# An antibody Fv against a Bacteroidota tetratricopeptide repeat protein

The starting design is an antibody Fv that sits across two helices, and the loop between them, of a tetratricopeptide repeat protein from Bacteroidota. All structures and outcomes here are computed rather than measured, and real binding may differ.

Target: MSSRLEKLQAFLQENPTDAFLIFALAKEFEKTGDQSRAAAQYEKLVREIPDYVGTYYHFGKLLESMGQAEQAIQMYQAGMEIAKTQGDQHAFSELAGAKLGLTDD

Starting design: VH: QVQLVQSGAEVKKPGSSVKVSCKASGYSFSDSLIHWVRQAPGQGLEWMGIILVFLDFTYYNQRFKGRVTITADESTSTAYMELSSLRSEDTAVYYCARKDYYNSSKFYWGQGTLVTVSS VL: DIVMTQTPLSLSVTPGQPASISCRSSQSLRISVDKNLLHWYLQKPGQSPQLLIYKASNRASGVPDRFSGSGSGTDFTLKISRVEAEDVGVYYCMQNLNSPLTFGQGTKLEIK

Structure prediction before any mutation:
């Protein structure tokens, strides 16, 4: 376990439902090649903190890399709805572009 | 002893940018969570964003709509907050605050930086 | 965003008398049986905020025992058993359960 993971987990012991920290942990698992643990953290974000719009693009990209294109499309679509509700045009455009790249067939 | 020392007061014109620095001393900067908070005159506290230094990972309050950028320079143990397209409503004292991950009882606050936006 | 609502927004207190400030959150701040991610700060005139109470009920180092915090879930209270002249300033509750971190509107305490 890297010292970065240890530091993240120490922060999470104090704030176990902080979306920023859960997301950072997911990104660290991706960086170390642990796709299943990364996905578990993103799934926790979708389930428990669905309004954290950053989840959907990054989880979608992880799902693409795992060969799960249909699930990736579903994440991009869900994120677009969240971004629209929040008035986050930048996030919406990013998600829409990623979804379009998968649905042109 | 952890200390956060911020750059001095600034006077800016509308439409310009400001970059406030926050230099940390005492302990490892790379392990830090740094928050930025502002306070308009006579008003309450408003959270602007956060950086997790060792990942260079940021999250911003959407109220600023991409006008805020938070960065860190590990070689100088300094965090920065840049606010662009300044408006008179951005006149405030800007604080950096560091969370100690060993001691949940502490946020360490900088002394604050007054930014005045006037024509 | 978690909305934090303080009452009252202003207090005027005779020295030596008690004071009580309420904070409500729009969702539960409880992470376990006795842990709530709710914190109280005092901002004295011209100063940075300083931590008084962390995790609802724990006094920060150097904070006098006349300050106490209580509550759980969505309802929290800061009490000062005997107000002194040095207690003037603005009191804020703050949550760090989720980003963005959010503060109450503040309660200004003044001496009569």
């Amino acid at each position: 376990m890297s010292s970065r993971l240890e530091k993240l987990q120490a922060f999470l012991q104090e704030n176990p439902t902080d979306a920023f920290l859960i997301f950072a942990l997911a990104k660290e698992f991706e960086k170390t090649g642990d796709q299943s643990r990364a996905a578990a953290q993103y799934e926790k974000l979708v389930r428990e903190i669905p309004d954290y719009v950053g989840t959907y693009y990054h989880f979608g990209k992880l799902l693409e890399s795992m060969g799960q294109a249909e699930q990736a499309i579903q994440m991009y679509q869900a994120g677009m709805e969240i971004a629209k509700t929040q008035g986050d045009q930048h996030a919406f455009s990013e998600l829409a572009g990623a979804k379009l790249g998968l649905t042109d067939d | 002893q952890v200390q956060l020392v911020q750059s001095g007061a600034e006077v800016k014109k509308p439409g310009s940018s400001v970059k406030v620095s926050c230099k940390a001393s005492g302990y490892s900067f790379s392990d830090s969570l740094i928050h930025w908070v502002r306070q308009a005159p006579g008003q309450g506290l408003e959270w602007m964003g956060i950086i997790l230094v060792f990942l260079d990972f940021t999250y911003y309050n959407q109220r600023f709509k991409g006008r805020v950028t938070i960065t860190a320079d590990e070689s100088t143990s300094t965090a920065y907050m840049e606010l662009s397209s300044l408006r008179s409503e951005d006149t405030a004292v800007y604080y950096c605050a560091r969370k100690d991950y060993y001691n949940s009882s502490k946020f360490y606050w900088g002394q604050g930086t007054l930014v005045t936006v006037s024509s | 965003d978690i909305v934090m609502t303080q009452t009252p927004l202003s207090l005027s207190v005779t020295p030596g008398q008690p004071a009580s400030i309420s904070c409500r959150s729009s969702q539960s701040l409880r992470i376990s049986v006795d842990k709530n991610l709710l914190h109280w700060y005092l901002q004295k005139p011209g100063q940075s905020p300083q931590l008084l109470i962390y995790k609802a009920s724990n006094r920060a180092s150097g904070v006098p025992d006349r300050f106490s915090g209580s509550g759980s879930g969505t309802d929290f209270t800061l009490k000062i058993s005997r107000v002194e002249a040095e207690d003037v300033g603005v009191y804020y509750c703050m949550q760090n359960l989720n980003s963005p971190l959010t503060f109450g509107q503040g309660t200004k305490l003044e001496i009569k």

Numbering is sequential along each chain. In CDR-H2, heavy-chain Ile50, Leu52, Phe57 and Tyr59 surround target Phe20, while heavy-chain Phe54 and Leu55 meet target Leu8. Heavy-chain Leu33 and Tyr101 rest on target Phe11. Salt bridges join heavy-chain Asp31 to target Lys7 and light-chain Lys55 to target Glu14, and the light chain also reaches the target loop at Asn15 and Pro16. Each candidate is compared with the template, the best design so far.

Candidate 1. On changing heavy-chain isoleucine 50 to phenylalanine and phenylalanine 57 to valine, predicted binding suffers greatly. Both original residues touch target Phe20, and heavy-chain Phe57 also covers target Phe23 and Ala24. The candidate cannot be placed reliably, so crowding by the new ring is only a possible explanation. The starting design remains the template.

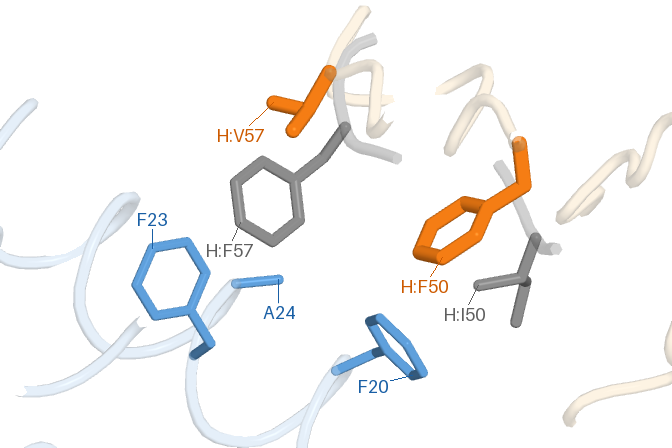
Heavy-chain isoleucine 50 to phenylalanine and phenylalanine 57 to valine near target Phe20, Phe23 and Ala24, with old side chains gray, new ones orange and target residues blue. In every panel, a dashed line is a polar contact in that particular model; the discussion ignores those that don't recur across predictions.

Candidate 2. Under heavy-chain aspartate 31 to tyrosine and tyrosine 59 to isoleucine, modelled binding is severely impaired. In the template, the aspartate pairs with target Lys7 and the tyrosine lies against target Phe20 and Tyr52. No dependable arrangement emerges, and the lost charge, the lost ring or both could be responsible.

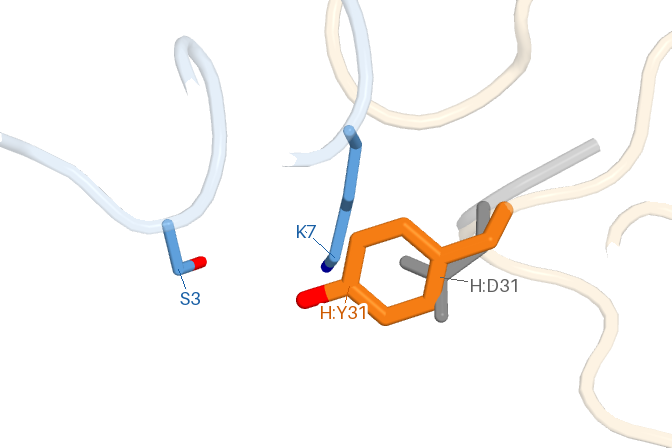
Heavy-chain aspartate 31 to tyrosine, overlaid on the template's pose near target Ser3 and Lys7.

Candidate 3. What heavy-chain aspartate 31 to tyrosine and tyrosine 59 to methionine do is sharply reduce predicted binding. The placement is again uncertain. Offering target Phe20 and Tyr52 a flexible side chain in place of a branched one does not rescue a design that still lacks the acidic partner for target Lys7.

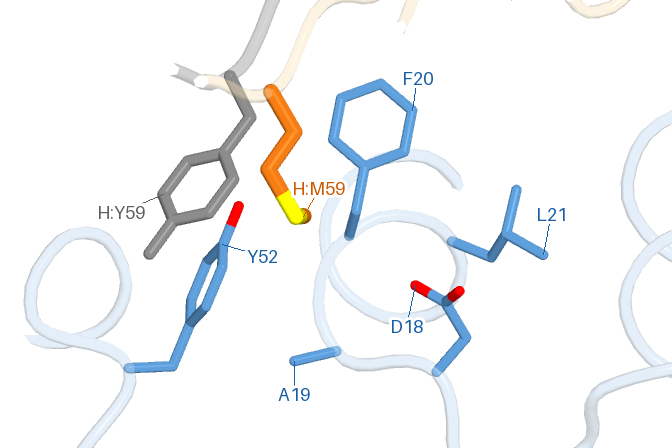
Heavy-chain tyrosine 59 to methionine, overlaid on the template's pose near target Phe20 and Tyr52.

Candidate 4. On changing heavy-chain serine 104 to glycine, computed binding is essentially unaffected. Serine hydrogen-bonds to target Glu14, which glycine only grazes. A new hydrogen bond from heavy-chain Lys99 to target Asn15 may compensate, or the serine's bond may simply be worth little. The template keeps serine.

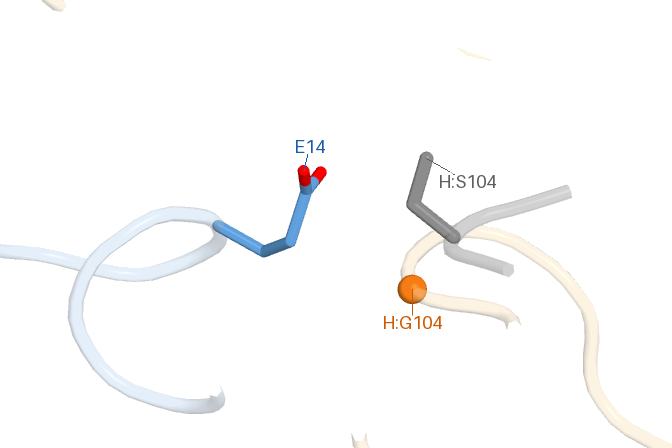
Heavy-chain serine 104 to glycine beside target Glu14.

Candidate 5. Predicted binding under light-chain asparagine 98 to leucine is impaired. The asparagine makes only glancing contact with target Thr17 and Ile49, and the candidate has no trustworthy placement. A polar side chain may suit this edge better, but the contacts do not explain the loss.

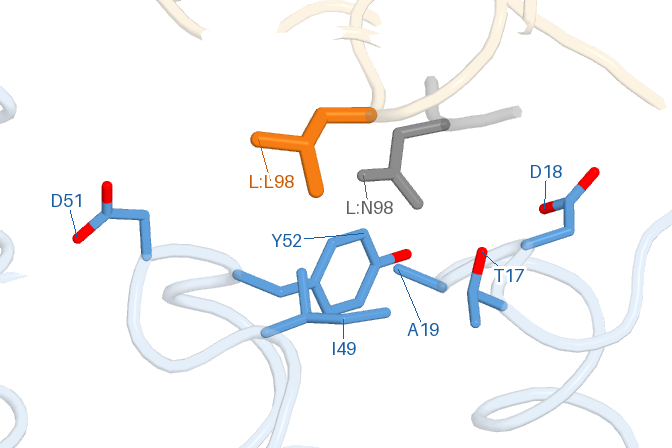
Light-chain asparagine 98 to leucine near target Thr17, Asp18, Ala19 and Ile49.

Candidate 6. What heavy-chain leucine 55 to methionine does is boost predicted binding. Methionine keeps leucine's contacts with target Leu8 and Ala24, and the backbone of neighbouring heavy-chain Phe54 gains a hydrogen bond to target Arg4. An unbranched, nonpolar side chain plausibly lets CDR-H2 settle better against the helices. This candidate becomes the template.

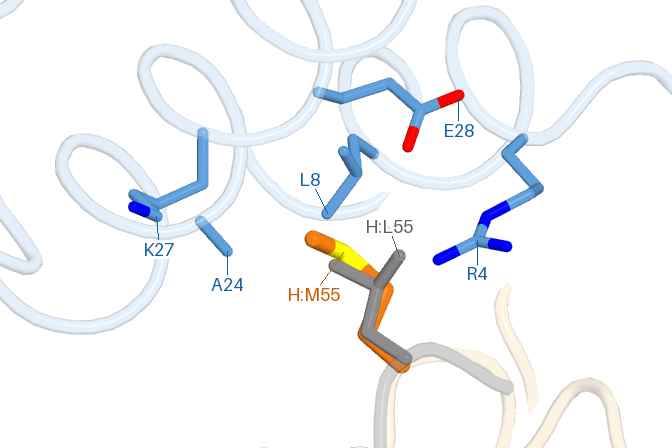
Heavy-chain leucine 55 to methionine among target Arg4, Leu8 and Ala24.

Candidate 7. As for heavy-chain serine 104 to isoleucine, modelled binding scarcely changes. Both side chains lean on target Glu14. Since neither removing the side chain nor enlarging it has made much difference, the position appears permissive. The replacement is not retained.

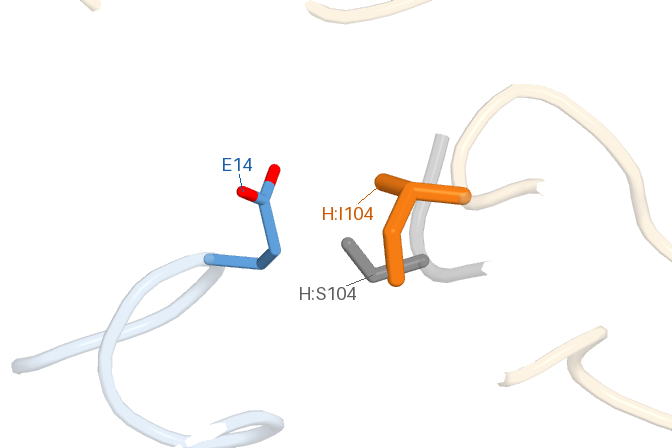
Heavy-chain serine 104 to isoleucine beside target Glu14.

Candidate 8. Computed binding under heavy-chain tyrosine 59 to phenylalanine is impaired. The ring leaves target Phe20 and Tyr52 for target Phe23, and the antibody shifts. Heavy-chain Tyr101 trades target Lys7 and Ala10 for Leu21, heavy-chain Tyr102 meets target Phe11, and heavy-chain Ser104 loses target Glu14. Only a hydroxyl has been removed, which suggests that it helps hold the original orientation.

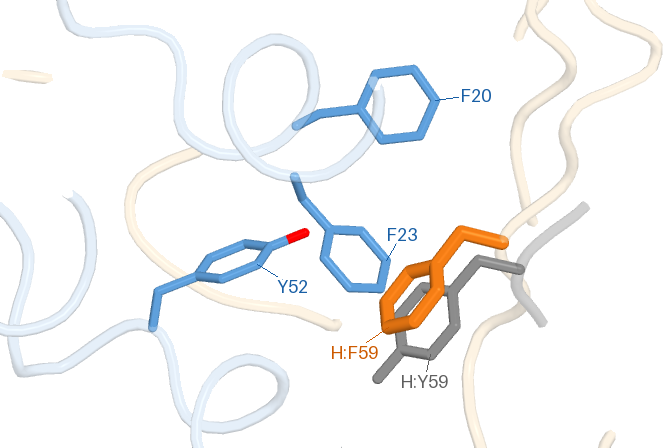
Heavy-chain tyrosine 59 to phenylalanine near target Phe20, Phe23 and Tyr52, with the template overlaid on the new pose.

Candidate 9. The effect of heavy-chain methionine 55 to lysine is to reduce predicted binding greatly. Lysine forms a salt bridge with target Glu28 but abandons target Leu8 and Ala24. An ion pair must compete with water, and this one apparently cannot repay the loss of nonpolar packing.

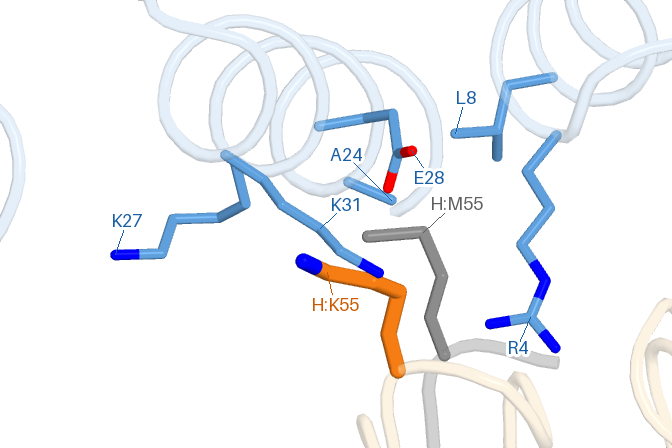
Heavy-chain methionine 55 to lysine near target Leu8, Ala24 and Glu28.

Candidate 10. On changing heavy-chain phenylalanine 57 to valine and tyrosine 101 to serine, expected binding is about the same, and the template stands. Valine holds target Phe20 and Phe23 but releases Ala24 and Lys27, while serine holds target Phe11 but releases Lys7 and Ala10. The hydrogen bond to target Arg4 also goes. New contacts may offset these losses, as heavy-chain Leu52 reaches target Phe11 and heavy-chain Met55 reaches target Lys27 and Glu28. The tolerance of valine here casts suspicion on heavy-chain Phe50 in candidate 1.

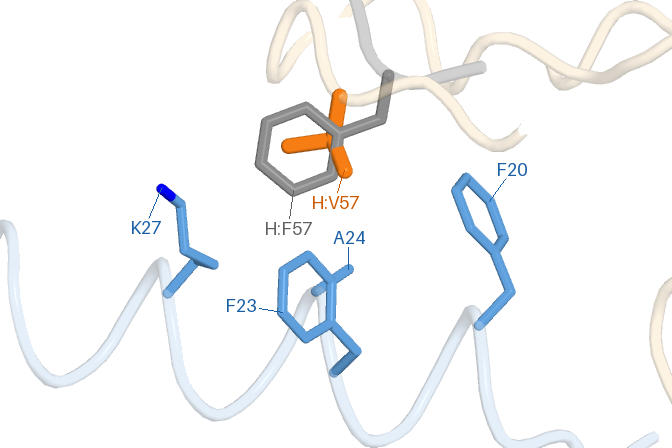
Heavy-chain phenylalanine 57 to valine against target Phe20, Phe23, Ala24 and Lys27.

Candidate 11. Predicted binding under heavy-chain phenylalanine 57 to leucine is improved. Leucine gives up target Lys27 but still covers Phe20, Phe23 and Ala24, the last of which valine misses. Elsewhere, heavy-chain Met55 gains target Glu28 and heavy-chain Ser104 loses target Glu14. A medium-sized aliphatic group seems to fit this patch better than a rigid ring, and leucine joins the template.

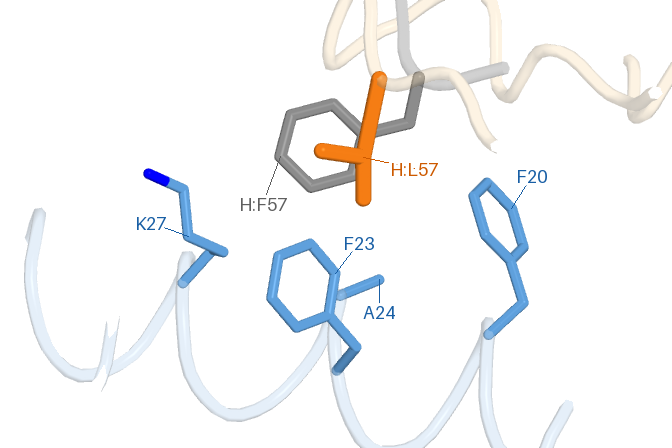
Heavy-chain phenylalanine 57 to leucine against target Phe20, Phe23, Ala24 and Lys27.

Candidate 12. What heavy-chain lysine 106 to leucine does is leave modelled binding much as it was. Neither residue engages the target consistently. Light-chain Lys35 gains contact with target Glu14 and a hydrogen bond to the backbone of target Gln13, while heavy-chain Met55 loses target Glu28. The template is unchanged.

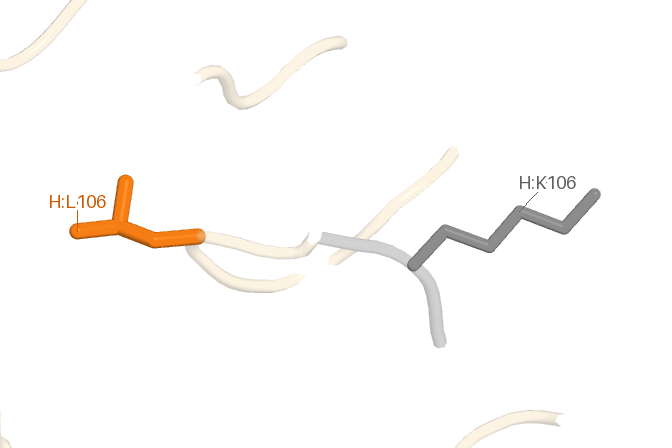
Heavy-chain lysine 106 to leucine, with the template overlaid on the new pose and no target residue near enough to draw.

Candidate 13. On changing heavy-chain methionine 55 to lysine and tyrosine 102 to aspartate, predicted binding suffers. Lysine again exchanges target Leu8 and Ala24 for a salt bridge with Glu28, now also touching target Lys27. Aspartate forfeits the tyrosine's contact with target Phe11 and brushes the like-charged Glu14. Heavy-chain Leu33 gains target Leu21, but heavy-chain Phe54 loses target Lys7 and heavy-chain Lys99 its hydrogen bond to target Asn15. Lost nonpolar packing is a likely cause, though the aspartate's share is unknown.

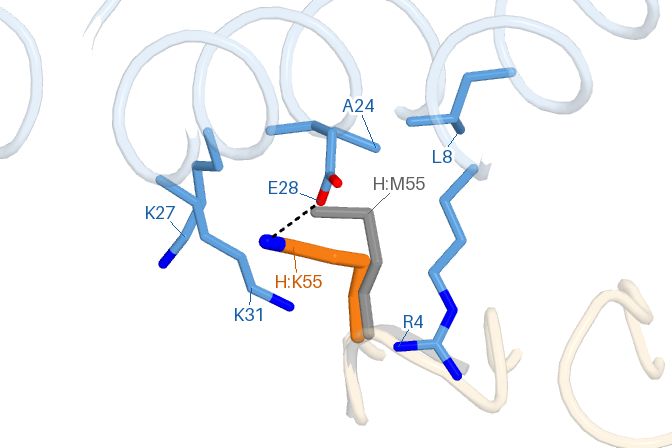
Heavy-chain methionine 55 to lysine near target Leu8, Ala24, Lys27 and Glu28.

Candidate 14. Computed binding under heavy-chain phenylalanine 54 to glutamine is impaired. The ring spans target Arg4, Lys7, Leu8 and Phe11, whereas glutamine reaches only Arg4. Heavy-chain Met55 and Ser104 pick up target Arg4 and Glu14 respectively, and heavy-chain Lys99 loses its bond to target Asn15. A polar amide appears a poor substitute for a broad nonpolar face along this helix.

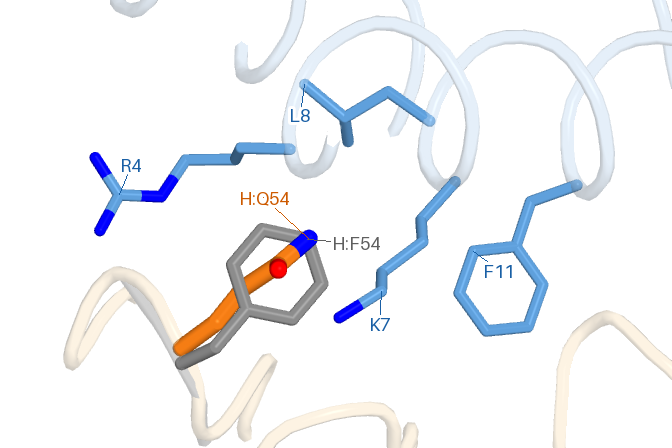
Heavy-chain phenylalanine 54 to glutamine along target Arg4, Lys7, Leu8 and Phe11.

Candidate 15. The joint effect of heavy-chain leucine 57 to arginine and tyrosine 102 to valine is to reduce predicted binding severely. In the template, the leucine covers target Phe20, Phe23 and Ala24, and the tyrosine touches target Phe11. The candidate finds no reliable position. A positive charge on a nonpolar patch near target Lys27 is plausibly costly, but the two replacements cannot be separated.

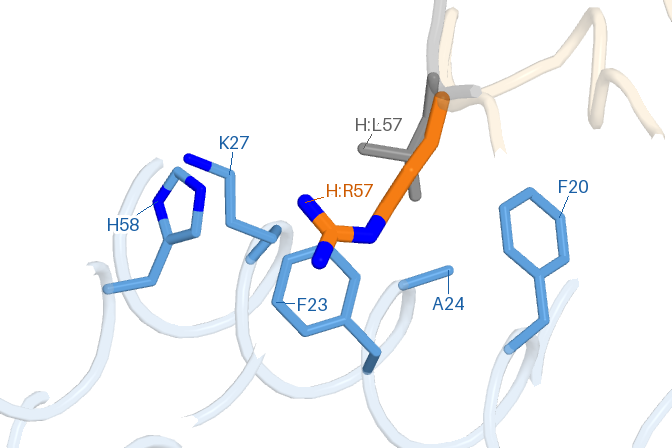
Heavy-chain leucine 57 to arginine, overlaid on the template's pose near target Phe20, Phe23, Ala24 and Lys27.

Candidate 16. As for heavy-chain aspartate 31 to tryptophan, modelled binding suffers greatly. Tryptophan lies against target Arg4 and Lys7, but the salt bridge to Lys7 disappears, as does the bond from heavy-chain Lys99 to target Asn15. Charge seems to matter more than surface area beside these basic residues, a reading consistent with candidates 2 and 3.

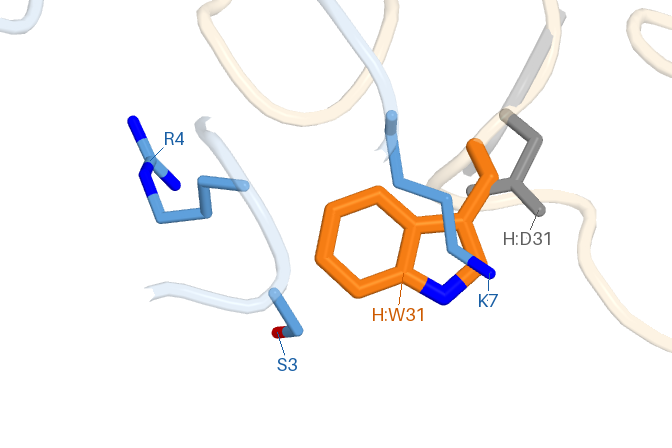
Heavy-chain aspartate 31 to tryptophan beside target Ser3, Arg4 and Lys7.

Candidate 17. Under heavy-chain serine 105 to threonine and light-chain leucine 97 to threonine, predicted binding is improved. Heavy-chain position 105 has no lasting target contact before or after. Light-chain Leu97 hardly reaches target Thr17, whereas the new threonine's backbone hydrogen-bonds to it and to the backbone of target Asp18. Light-chain Asn98 adds a bond to the backbone of target Ala19, and heavy-chain Leu33 and Ser104 gain target Leu21 and Glu14 respectively. The contacts point toward the light-chain replacement, although neither is tested alone. Both are kept.

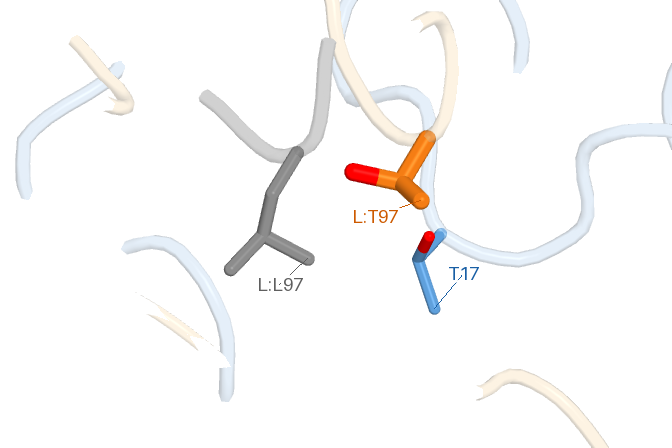
Light-chain leucine 97 to threonine beside target Thr17.

Candidate 17 is the best design overall and is predicted to bind far better than the start. It carries heavy-chain leucine 55 to methionine, phenylalanine 57 to leucine and serine 105 to threonine, together with light-chain leucine 97 to threonine, and its interface is modelled with confidence.

Final design: VH: QVQLVQSGAEVKKPGSSVKVSCKASGYSFSDSLIHWVRQAPGQGLEWMGIILVFMDLTYYNQRFKGRVTITADESTSTAYMELSSLRSEDTAVYYCARKDYYNSTKFYWGQGTLVTVSS VL: DIVMTQTPLSLSVTPGQPASISCRSSQSLRISVDKNLLHWYLQKPGQSPQLLIYKASNRASGVPDRFSGSGSGTDFTLKISRVEAEDVGVYYCMQNTNSPLTFGQGTKLEIK

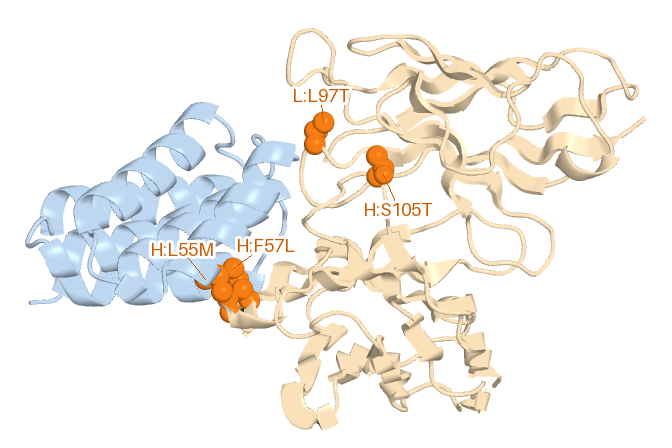
The whole final complex, with the target pale blue, the antibody pale orange and the side chains that differ from the start as orange spheres.

Against this target, the predictions favor a closely fitted nonpolar surface over Leu8, Phe11, Phe20, Phe23 and Ala24. The heavy chain supplies it with an aromatic ring at 54, a flexible methionine at 55, a medium-sized leucine at 57 and a tyrosine, hydroxyl included, at 59, supported by Leu33, Ile50 and Leu52.

Around that core, they favor polar partners. Heavy-chain position 31 calls for an acid facing target Lys7, and light-chain Lys55 keeps its pairing with target Glu14. Light-chain Asn96, Thr97, Asn98 and Ser99 hydrogen-bond to the target loop from Asn15 to Ala19, largely through backbone atoms. Heavy-chain positions 104 and 106 appear tolerant.

The predictions disfavor exchanging the acid at heavy-chain 31 for an aromatic ring, the ring at heavy-chain 54 for an amide, or the amide at light-chain 98 for leucine. Extra bulk at heavy-chain 50 and charge at heavy-chain 57 are suspect, though seen only in paired replacements. Giving up nonpolar packing at heavy-chain 55 is expected to weaken binding even when a new salt bridge results.